A binder for this site on the bacterial primosomal replication protein PriB/PriC domain protein has to cover a chemically mixed surface. Small and hydrophobic side chains lie among acidic groups on the helices, beside a loop in which arginines alternate with nonpolar residues, so burying carbon risks burying an unpartnered charge.

Target sequence: MAGITLAQAEAKLAAYLDAETAVLSGQEYTIGSRRLRRADLAEIREGVTFWNGKVAELSNGGAGVRVRGLTLG

Starting 90-residue minibinder: SSVPTEKEAEELIRKAKKAVEEGKGDPEKTVDSLIEIAKELAKKKGLKFSVETEKERQHLIEVYKSFRSKYGPEKAGRFILYLAFKAENQ

Here is the predicted structure of the unmutated complex.
């Protein structure tokens, strides 16, 4: 994960959020070369959780400003 | 685990959409609504989520606006609400 920028993390989070919406509605969604379906929902939710954390971390710039009750980074 | 269940994810989507609609394009109003929803979601799971300083609030508004400009207000709202599930146990 070295070299991940805020923009890259945001793009990943957006893709997983779209995947979540699609599969919850019974549709399929493609991230990269992977076609994701409802059976993949656990993986999608983990991806949302992971990339949500990365966007939050990188948005904070690693400077230590925290939203209370949240672990950033 | 703090990962939302399928039902929680559906609720989160609906609530993000509602906050965006009620905010009528005002990022401060929208983020204030999202913060309150995030507190409610965290509380249901026994997690603590709070925004205690104006600096913290302004930071959330800034990241919401940045994400919104690229990916739209609903995904940005979902980003903010998902922070509730990163919160630590009370």
């Amino acid at each position: 994960m070295a070299g991940i920028t805020l923009a890259q993390a945001e793009a990943k989070l957006a893709a997983y959020l779209d995947a979540e919406t699609a599969v919850l509605s019974g549709q399929e969604y493609t991230i990269g070369s992977r076609r994701l379906r409802r059976a993949d929902l656990a993986e999608i939710r983990e991806g949302v959780t992971f990339w949500n954390g990365k966007v939050a971390e990188l948005s904070n710039g690693g400077a230590g400003v925290r939203v209370r009750g949240l672990t950033l980074g | 685990s703090s990962v939302p269940t399928e039902k929680e994810a559906e609720e989160l989507i609906r609530k993000a959409k509602k906050a965006v609609e009620e905010g009528k394009g005002d990022p401060e109003k929208t983020v204030d609504s999202l913060i309150e929803i995030a507190k409610e979601l965290a509380k249901k799971k026994g997690l603590k989520f709070s925004v205690e300083t104006e600096k913290e609030r302004q930071h959330l508004i800034e990241v919401y606006k940045s994400f919104r400009s690229k990916y739209g207000p609903e995904k940005a709202g979902r980003f903010i609400l998902y922070l509730a599930f990163k919160a630590e146990n009370q």

All structures and outcomes here were computed, by comparing predicted complexes, rather than measured. Each round mutated the working design, the best binder up to that point.

Round 1 made Phe49Leu + Tyr82Val. The binder's Phe49 grazed target Arg68, while Tyr82, on helix 4, packed against target Leu17, Val48 and Asn52 and hydrogen-bonded to Glu20. Once these mutations were introduced, predicted binding became far weaker. Leu49 met target Leu70, but Val82 kept only Val48 and Asn52. A short nonpolar side chain probably left target Glu20 underserved.

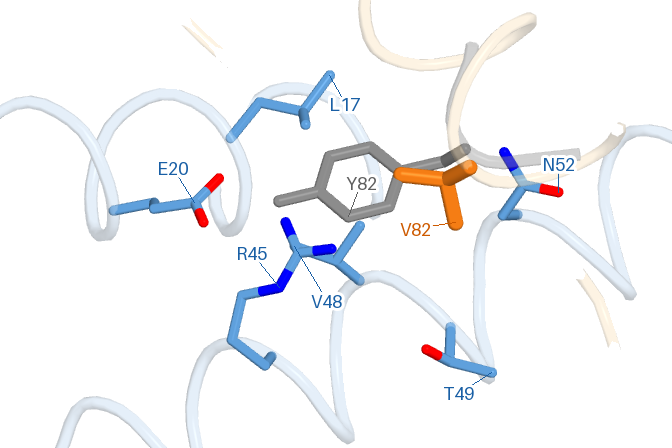
Tyr82Val near target Leu17, Glu20, Val48 and Asn52, with the old side chain gray, the new one orange and target residues blue. Only one of the repeated predictions is pictured each time, with dashes for its possible hydrogen bonds; the description keeps to bonds found in a majority of the models.

Round 2 made Ala9Ile + Tyr82Arg, replacing the same tyrosine and a helix 1 alanine that brushed target Glu20 and Leu24. The mutant was predicted to be affinity-enhancing and became the working design. Ile9 packed on target Glu20 and Arg45. Arg82 formed a salt bridge with Glu20, hydrogen-bonded to Thr49 and the Arg45 backbone, and still lay against Val48 and Asn52. Arginine's long stem and charged tip seemed to suit this half-polar site, though either mutation could have supplied the gain.

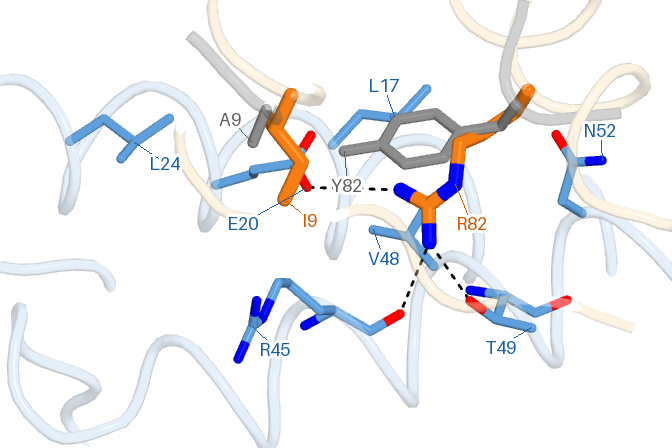
Tyr82Arg and Ala9Ile with target Glu20, Arg45, Val48 and Thr49.

Round 3 made Phe67Asn + Lys70Val on helix 3. Phe67 covered target Glu10, Leu13 and Ala14, and Lys70 formed a salt bridge with Glu10. The predicted consequence for complex formation was a large loss. No reliable binding pose emerged, plausibly because hydrophobic cover and a charge pair disappeared together.

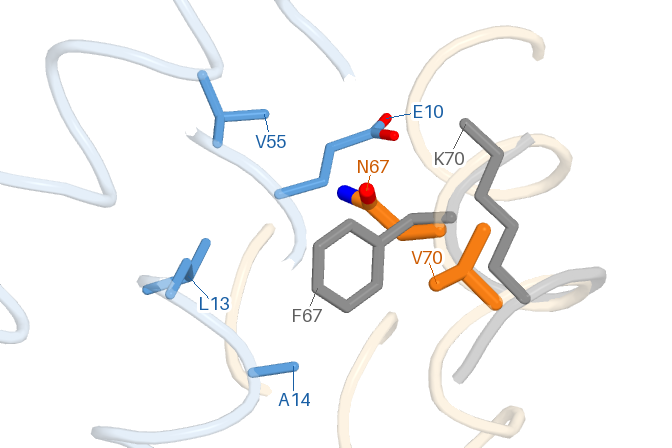
Phe67Asn and Lys70Val, laid onto the earlier pose, near target Glu10, Leu13 and Ala14.

Round 4 made Glu52Pro + Tyr71Met. The binder's Glu52, in a loop, had no steady partner, whereas Tyr71 rested on target Glu10, Ala11 and Ala14. With this pair, the modelled binder became much weaker. Met71 retained only Ala14, and the pose shifted. A flat ring may cover these alanines better, although proline could also have distorted the loop.

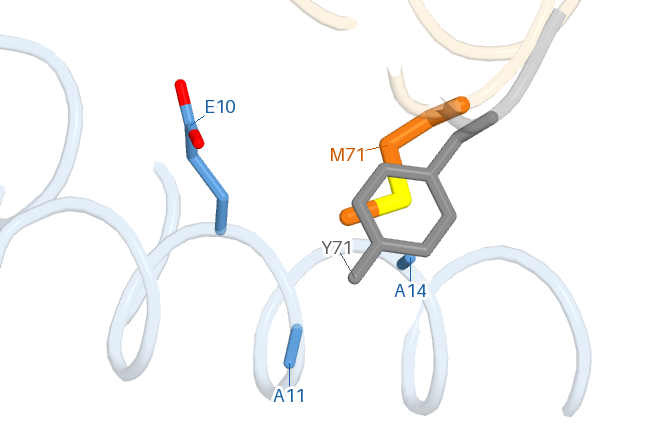
Tyr71Met beside target Glu10, Ala11 and Ala14.

Round 5 made Ser50Val + Leu83Lys. Ser50 skimmed target Arg66 and Arg68, and Leu83 lightly touched target Asn52, Ala56 and Val67. The prediction classed this mutant as affinity-reducing. Val50 packed on Arg68 and Lys83 hydrogen-bonded to Asn52, but the binder's Arg82 lost its packing there. The new bond perhaps could not pay for a charge in largely nonpolar surroundings.

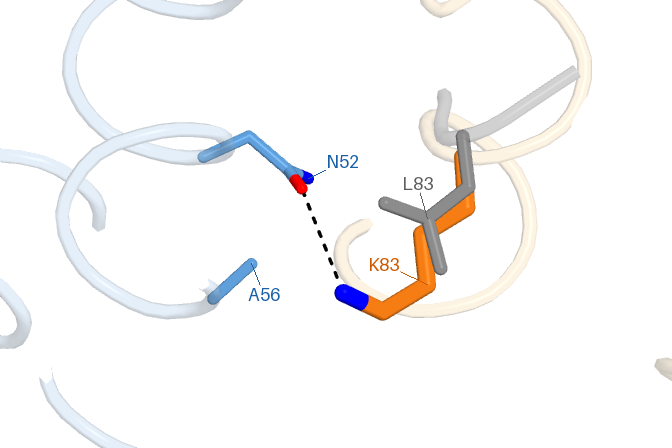
Leu83Lys beside target Asn52 and Ala56.

Round 6 made Val3Leu + Ile9Gln. Both old residues packed on target Arg45, and Ile9 also on Glu20. The computed effect on binding was a loss. Leu3 additionally reached target Thr49 and Gln9 hydrogen-bonded to Glu20, yet the binder's Arg82 lost its bond to the Arg45 backbone. Both newcomers touched partners of Arg82 and may have disturbed it.

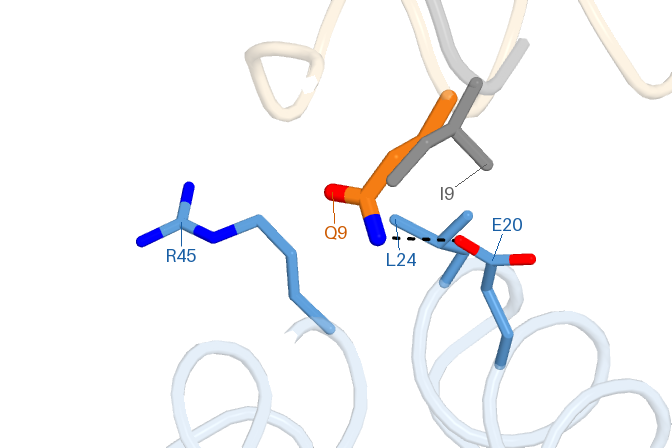
Ile9Gln with target Glu20, Leu24 and Arg45.

Round 7 made Gly46Ser + Glu56Gln. Gly46 had no consistent contact, and Glu56 only grazed target Gly64 and Val65. Afterwards the binder was predicted to be neither appreciably tighter nor weaker, so the working design stayed. Ser46 found no partner and Gln56 merely brushed target Arg66, as might be expected of peripheral positions.

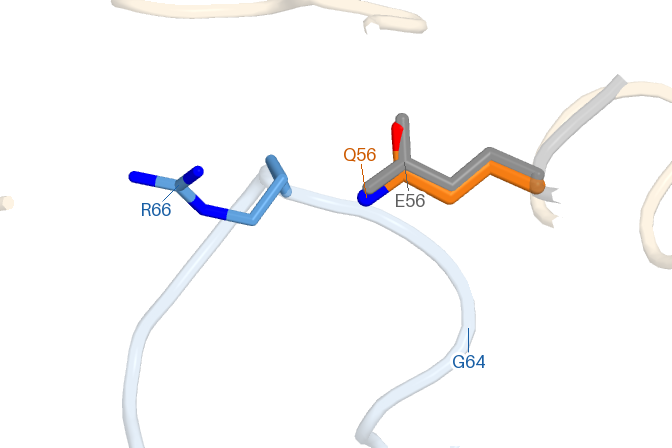
Glu56Gln near target Gly64 and Arg66.

Round 8 made Ile13Lys + Phe67Leu. The binder's Ile13 just reached target Leu24, and Phe67 still covered Glu10, Leu13 and Ala14. This mutant was predicted to be strongly affinity-reducing. Lys13 grazed target Thr21, while Leu67 held only Glu10. Leucine, although hydrophobic, apparently lacked the reach to cover target Leu13; the lysine may have added to the cost.

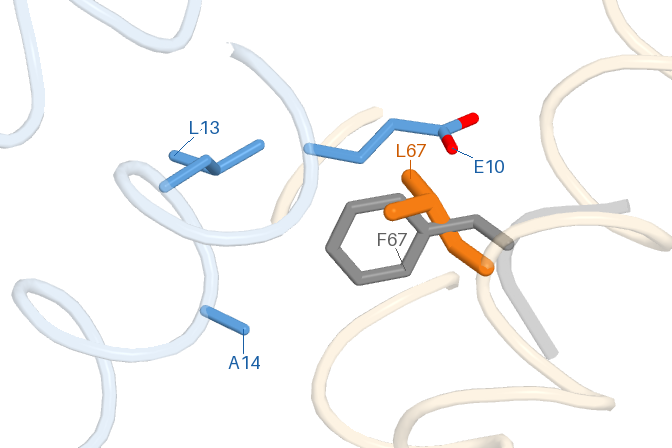
Phe67Leu with target Glu10, Leu13 and Ala14.

Round 9 made Lys48Pro + Phe67Met, changing that phenylalanine and a loop lysine that packed on target Thr71. The modelled complex showed essentially no difference in strength, and the working design was kept. Pro48 skimmed target Arg68 and Gly69, Met67 packed on both Glu10 and Leu13, and the binder's His59 and Ser66 gained hydrogen bonds. Set beside the leucine result, this suggested that reaching target Leu13 mattered more than aromaticity.

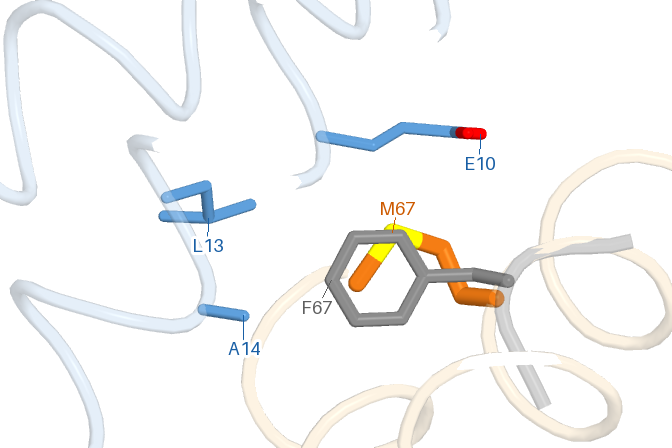
Phe67Met with target Glu10, Leu13 and Ala14.

Round 10 made Ile9Arg + Phe67Val, giving up the residues that packed on target Glu20 and Arg45 and on the Leu13 patch, respectively. Once they were replaced, predicted binding became far weaker, with no dependable pose. Valine was presumably too short for that patch, and Arg9 would have brought positive charge close to target Arg45.

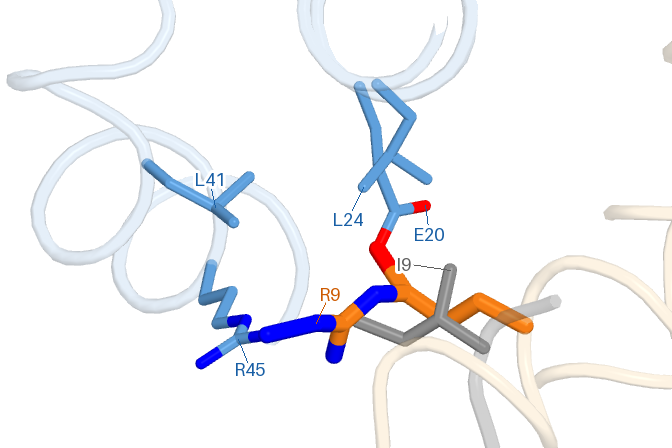
Ile9Arg among target Glu20, Leu24, Leu41 and Arg45.

Round 11 made Lys70Glu + Lys75Gln. Lys70 paired with target Glu10, while Lys75 lay across target Ala14 and Leu17 and paired with Asp18. The computed classification was strongly affinity-reducing. The binder adopted a different pose, with Glu70 bridging to target Arg45 and Gln75 grazing Asn52. Removing both positive charges, and facing Glu10 with an acid, probably made the original arrangement unfavorable.

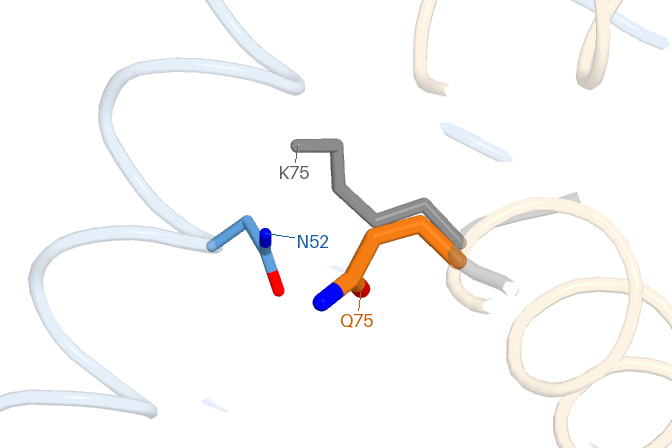
Lys75Gln near target Asn52, with the old binder laid onto the new pose.

Round 12 made Lys75Trp + Arg82Thr, replacing the partners of target Asp18 and Glu20. The predicted consequence was a large loss, and no convincing pose remained. Tryptophan could not supply a countercharge, and threonine, like valine earlier, was probably too short to reach Glu20.

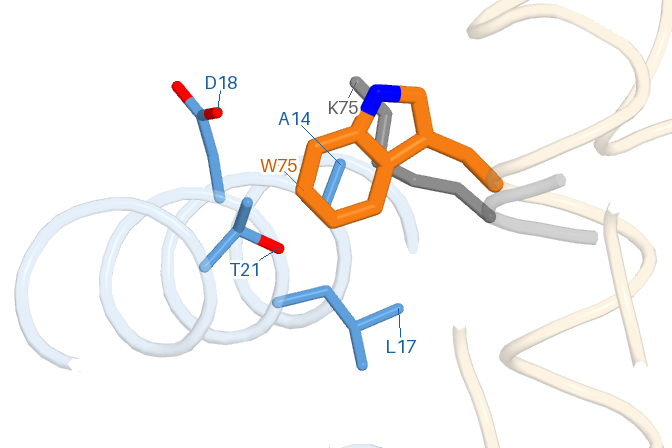
Lys75Trp with target Ala14, Leu17, Asp18 and Thr21.

Round 13 made His59Glu + Lys86Gln. His59 packed on target Ser59 and Val65 and hydrogen-bonded to Asn60; Lys86 rested on target Gly53. With these mutations the binder became tighter in the prediction, and it took over as the working design. Gln86 hydrogen-bonded to the target's Thr49 backbone and packed on Asn52, while Glu59 only brushed Asn60, Gly64 and Arg66. The backbone bond may have helped, as may a more negative charge near the arginine-bearing loop.

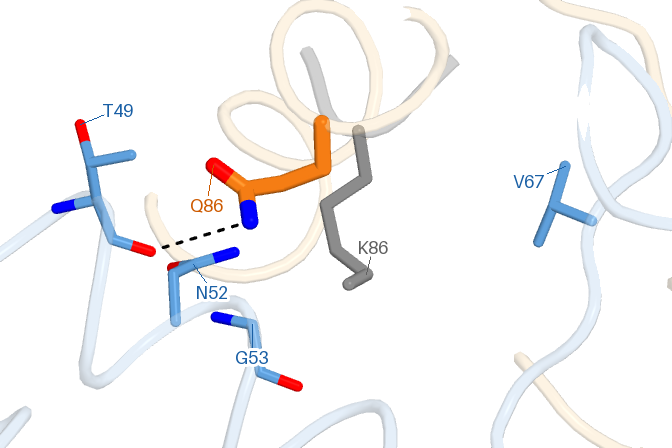
Lys86Gln with target Thr49, Asn52 and Gly53.

Round 14 made Glu52Asp + Ser66Ile. The binder's Glu52 now packed on target Arg68, and Ser66 lay at the edge of target Glu10. The mutant was predicted to be strongly affinity-reducing and had no trustworthy pose. A bulky nonpolar group might have crowded Glu10, but this round alone could not separate the two mutations.

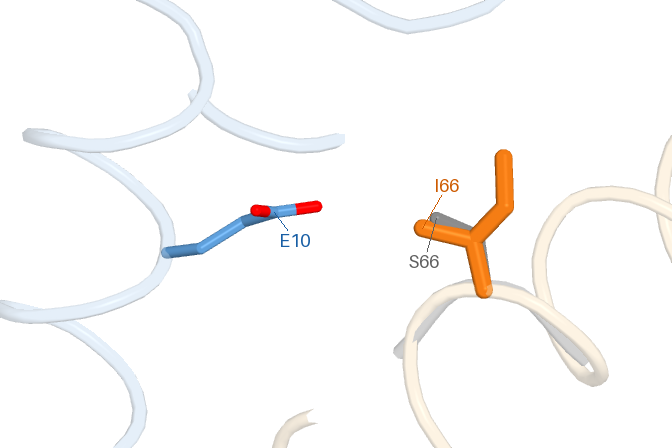
Ser66Ile, laid onto the earlier pose, beside target Glu10.

Round 15 made Glu52Asp + Thr53Ser, changing the same glutamate and a neighbor without steady target contact. There was little predicted difference in complex formation, and neither was carried forward. Asp52 kept the packing on target Arg68 and added a salt bridge. Aspartate was evidently tolerated, which pointed to Ile66 as the likelier cause of the preceding loss.

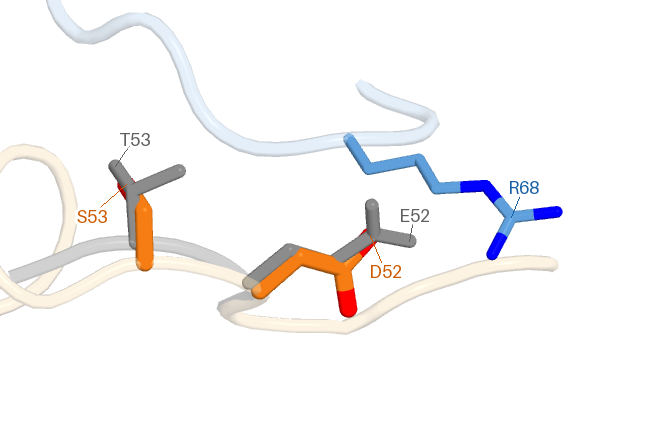
Glu52Asp and Thr53Ser near target Arg68.

Round 16 made Lys39Glu + Glu52Asp. Lys39, on helix 2, had no regular contact with the target, and Glu52 lay against target Arg68. Once these were introduced, modelled binding became tighter, giving a new working design. Asp52 again bridged to Arg68, and the binder's Val51 gained packing on target Val67, but Glu39 found no partner. The same bridge had brought no gain before, so the contacts do not fully explain this result; Glu39 may have acted indirectly.

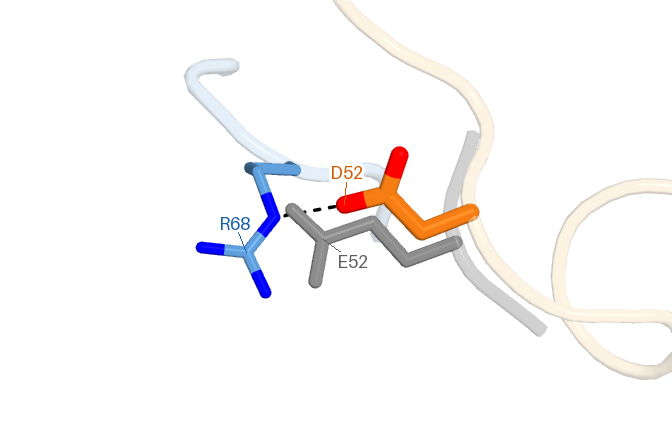
Glu52Asp beside target Arg68.

Round 17 made Glu6Met + Phe79Asp. Glu6 packed on target Leu24 and Leu41 and paired with Arg38, while Phe79 nestled among target Leu13, Asn52, Val55 and Ala56. The prediction was strongly affinity-reducing, with no credible pose. Placing a carboxylate in that mostly hydrophobic site was probably costly, as was losing the Arg38 salt bridge.

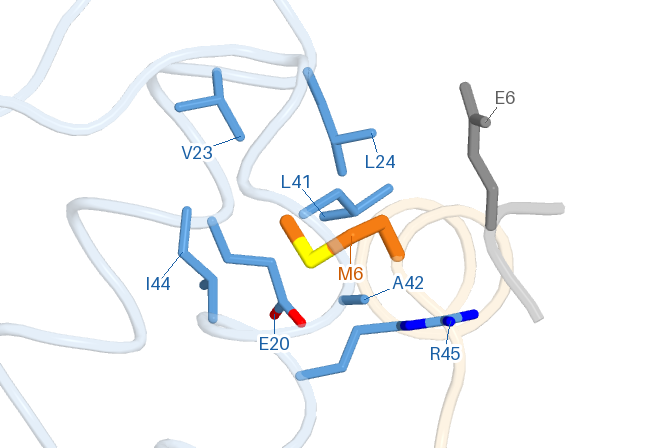
Glu6Met, laid onto the earlier pose, near target Leu24, Leu41 and Arg45.

The best design overall came from round 16 and carried Ala9Ile + Lys39Glu + Glu52Asp + His59Glu + Tyr82Arg + Lys86Gln. It was predicted to bind far better than the start, with a confidently modelled interface in which its Glu59 also formed a salt bridge with target Arg66.

Final sequence: SSVPTEKEIEELIRKAKKAVEEGKGDPEKTVDSLIEIAEELAKKKGLKFSVDTEKERQELIEVYKSFRSKYGPEKAGRFILRLAFQAENQ

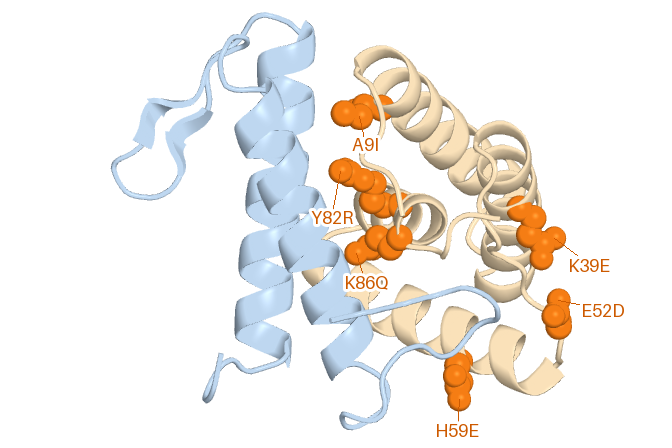
The final complex, with the target pale blue, the binder pale orange and side chains that differ from the start as orange spheres.

The predictions favor a hydrophobic center bordered by matched charges, though paired mutations leave individual contributions uncertain. On the binder, they favor phenylalanine or methionine at 67 and phenylalanine at 79 to cover target Leu13, tyrosine at 71 over the target's alanines, isoleucine at 9 and leucine at 83. The target's Glu10, Asp18 and Glu20 are best met by long basic side chains: Lys70, Lys75, Arg78 and Arg82. Its Arg38, Arg66 and Arg68 suit the binder's acidic Glu6, Glu59 and Asp52, while Gln86 reaches the target backbone. The predictions disfavor short side chains at binder positions 67 and 82, charges at 79 and 83, a bulky nonpolar group at 66, and stripping the target's acids of their partners.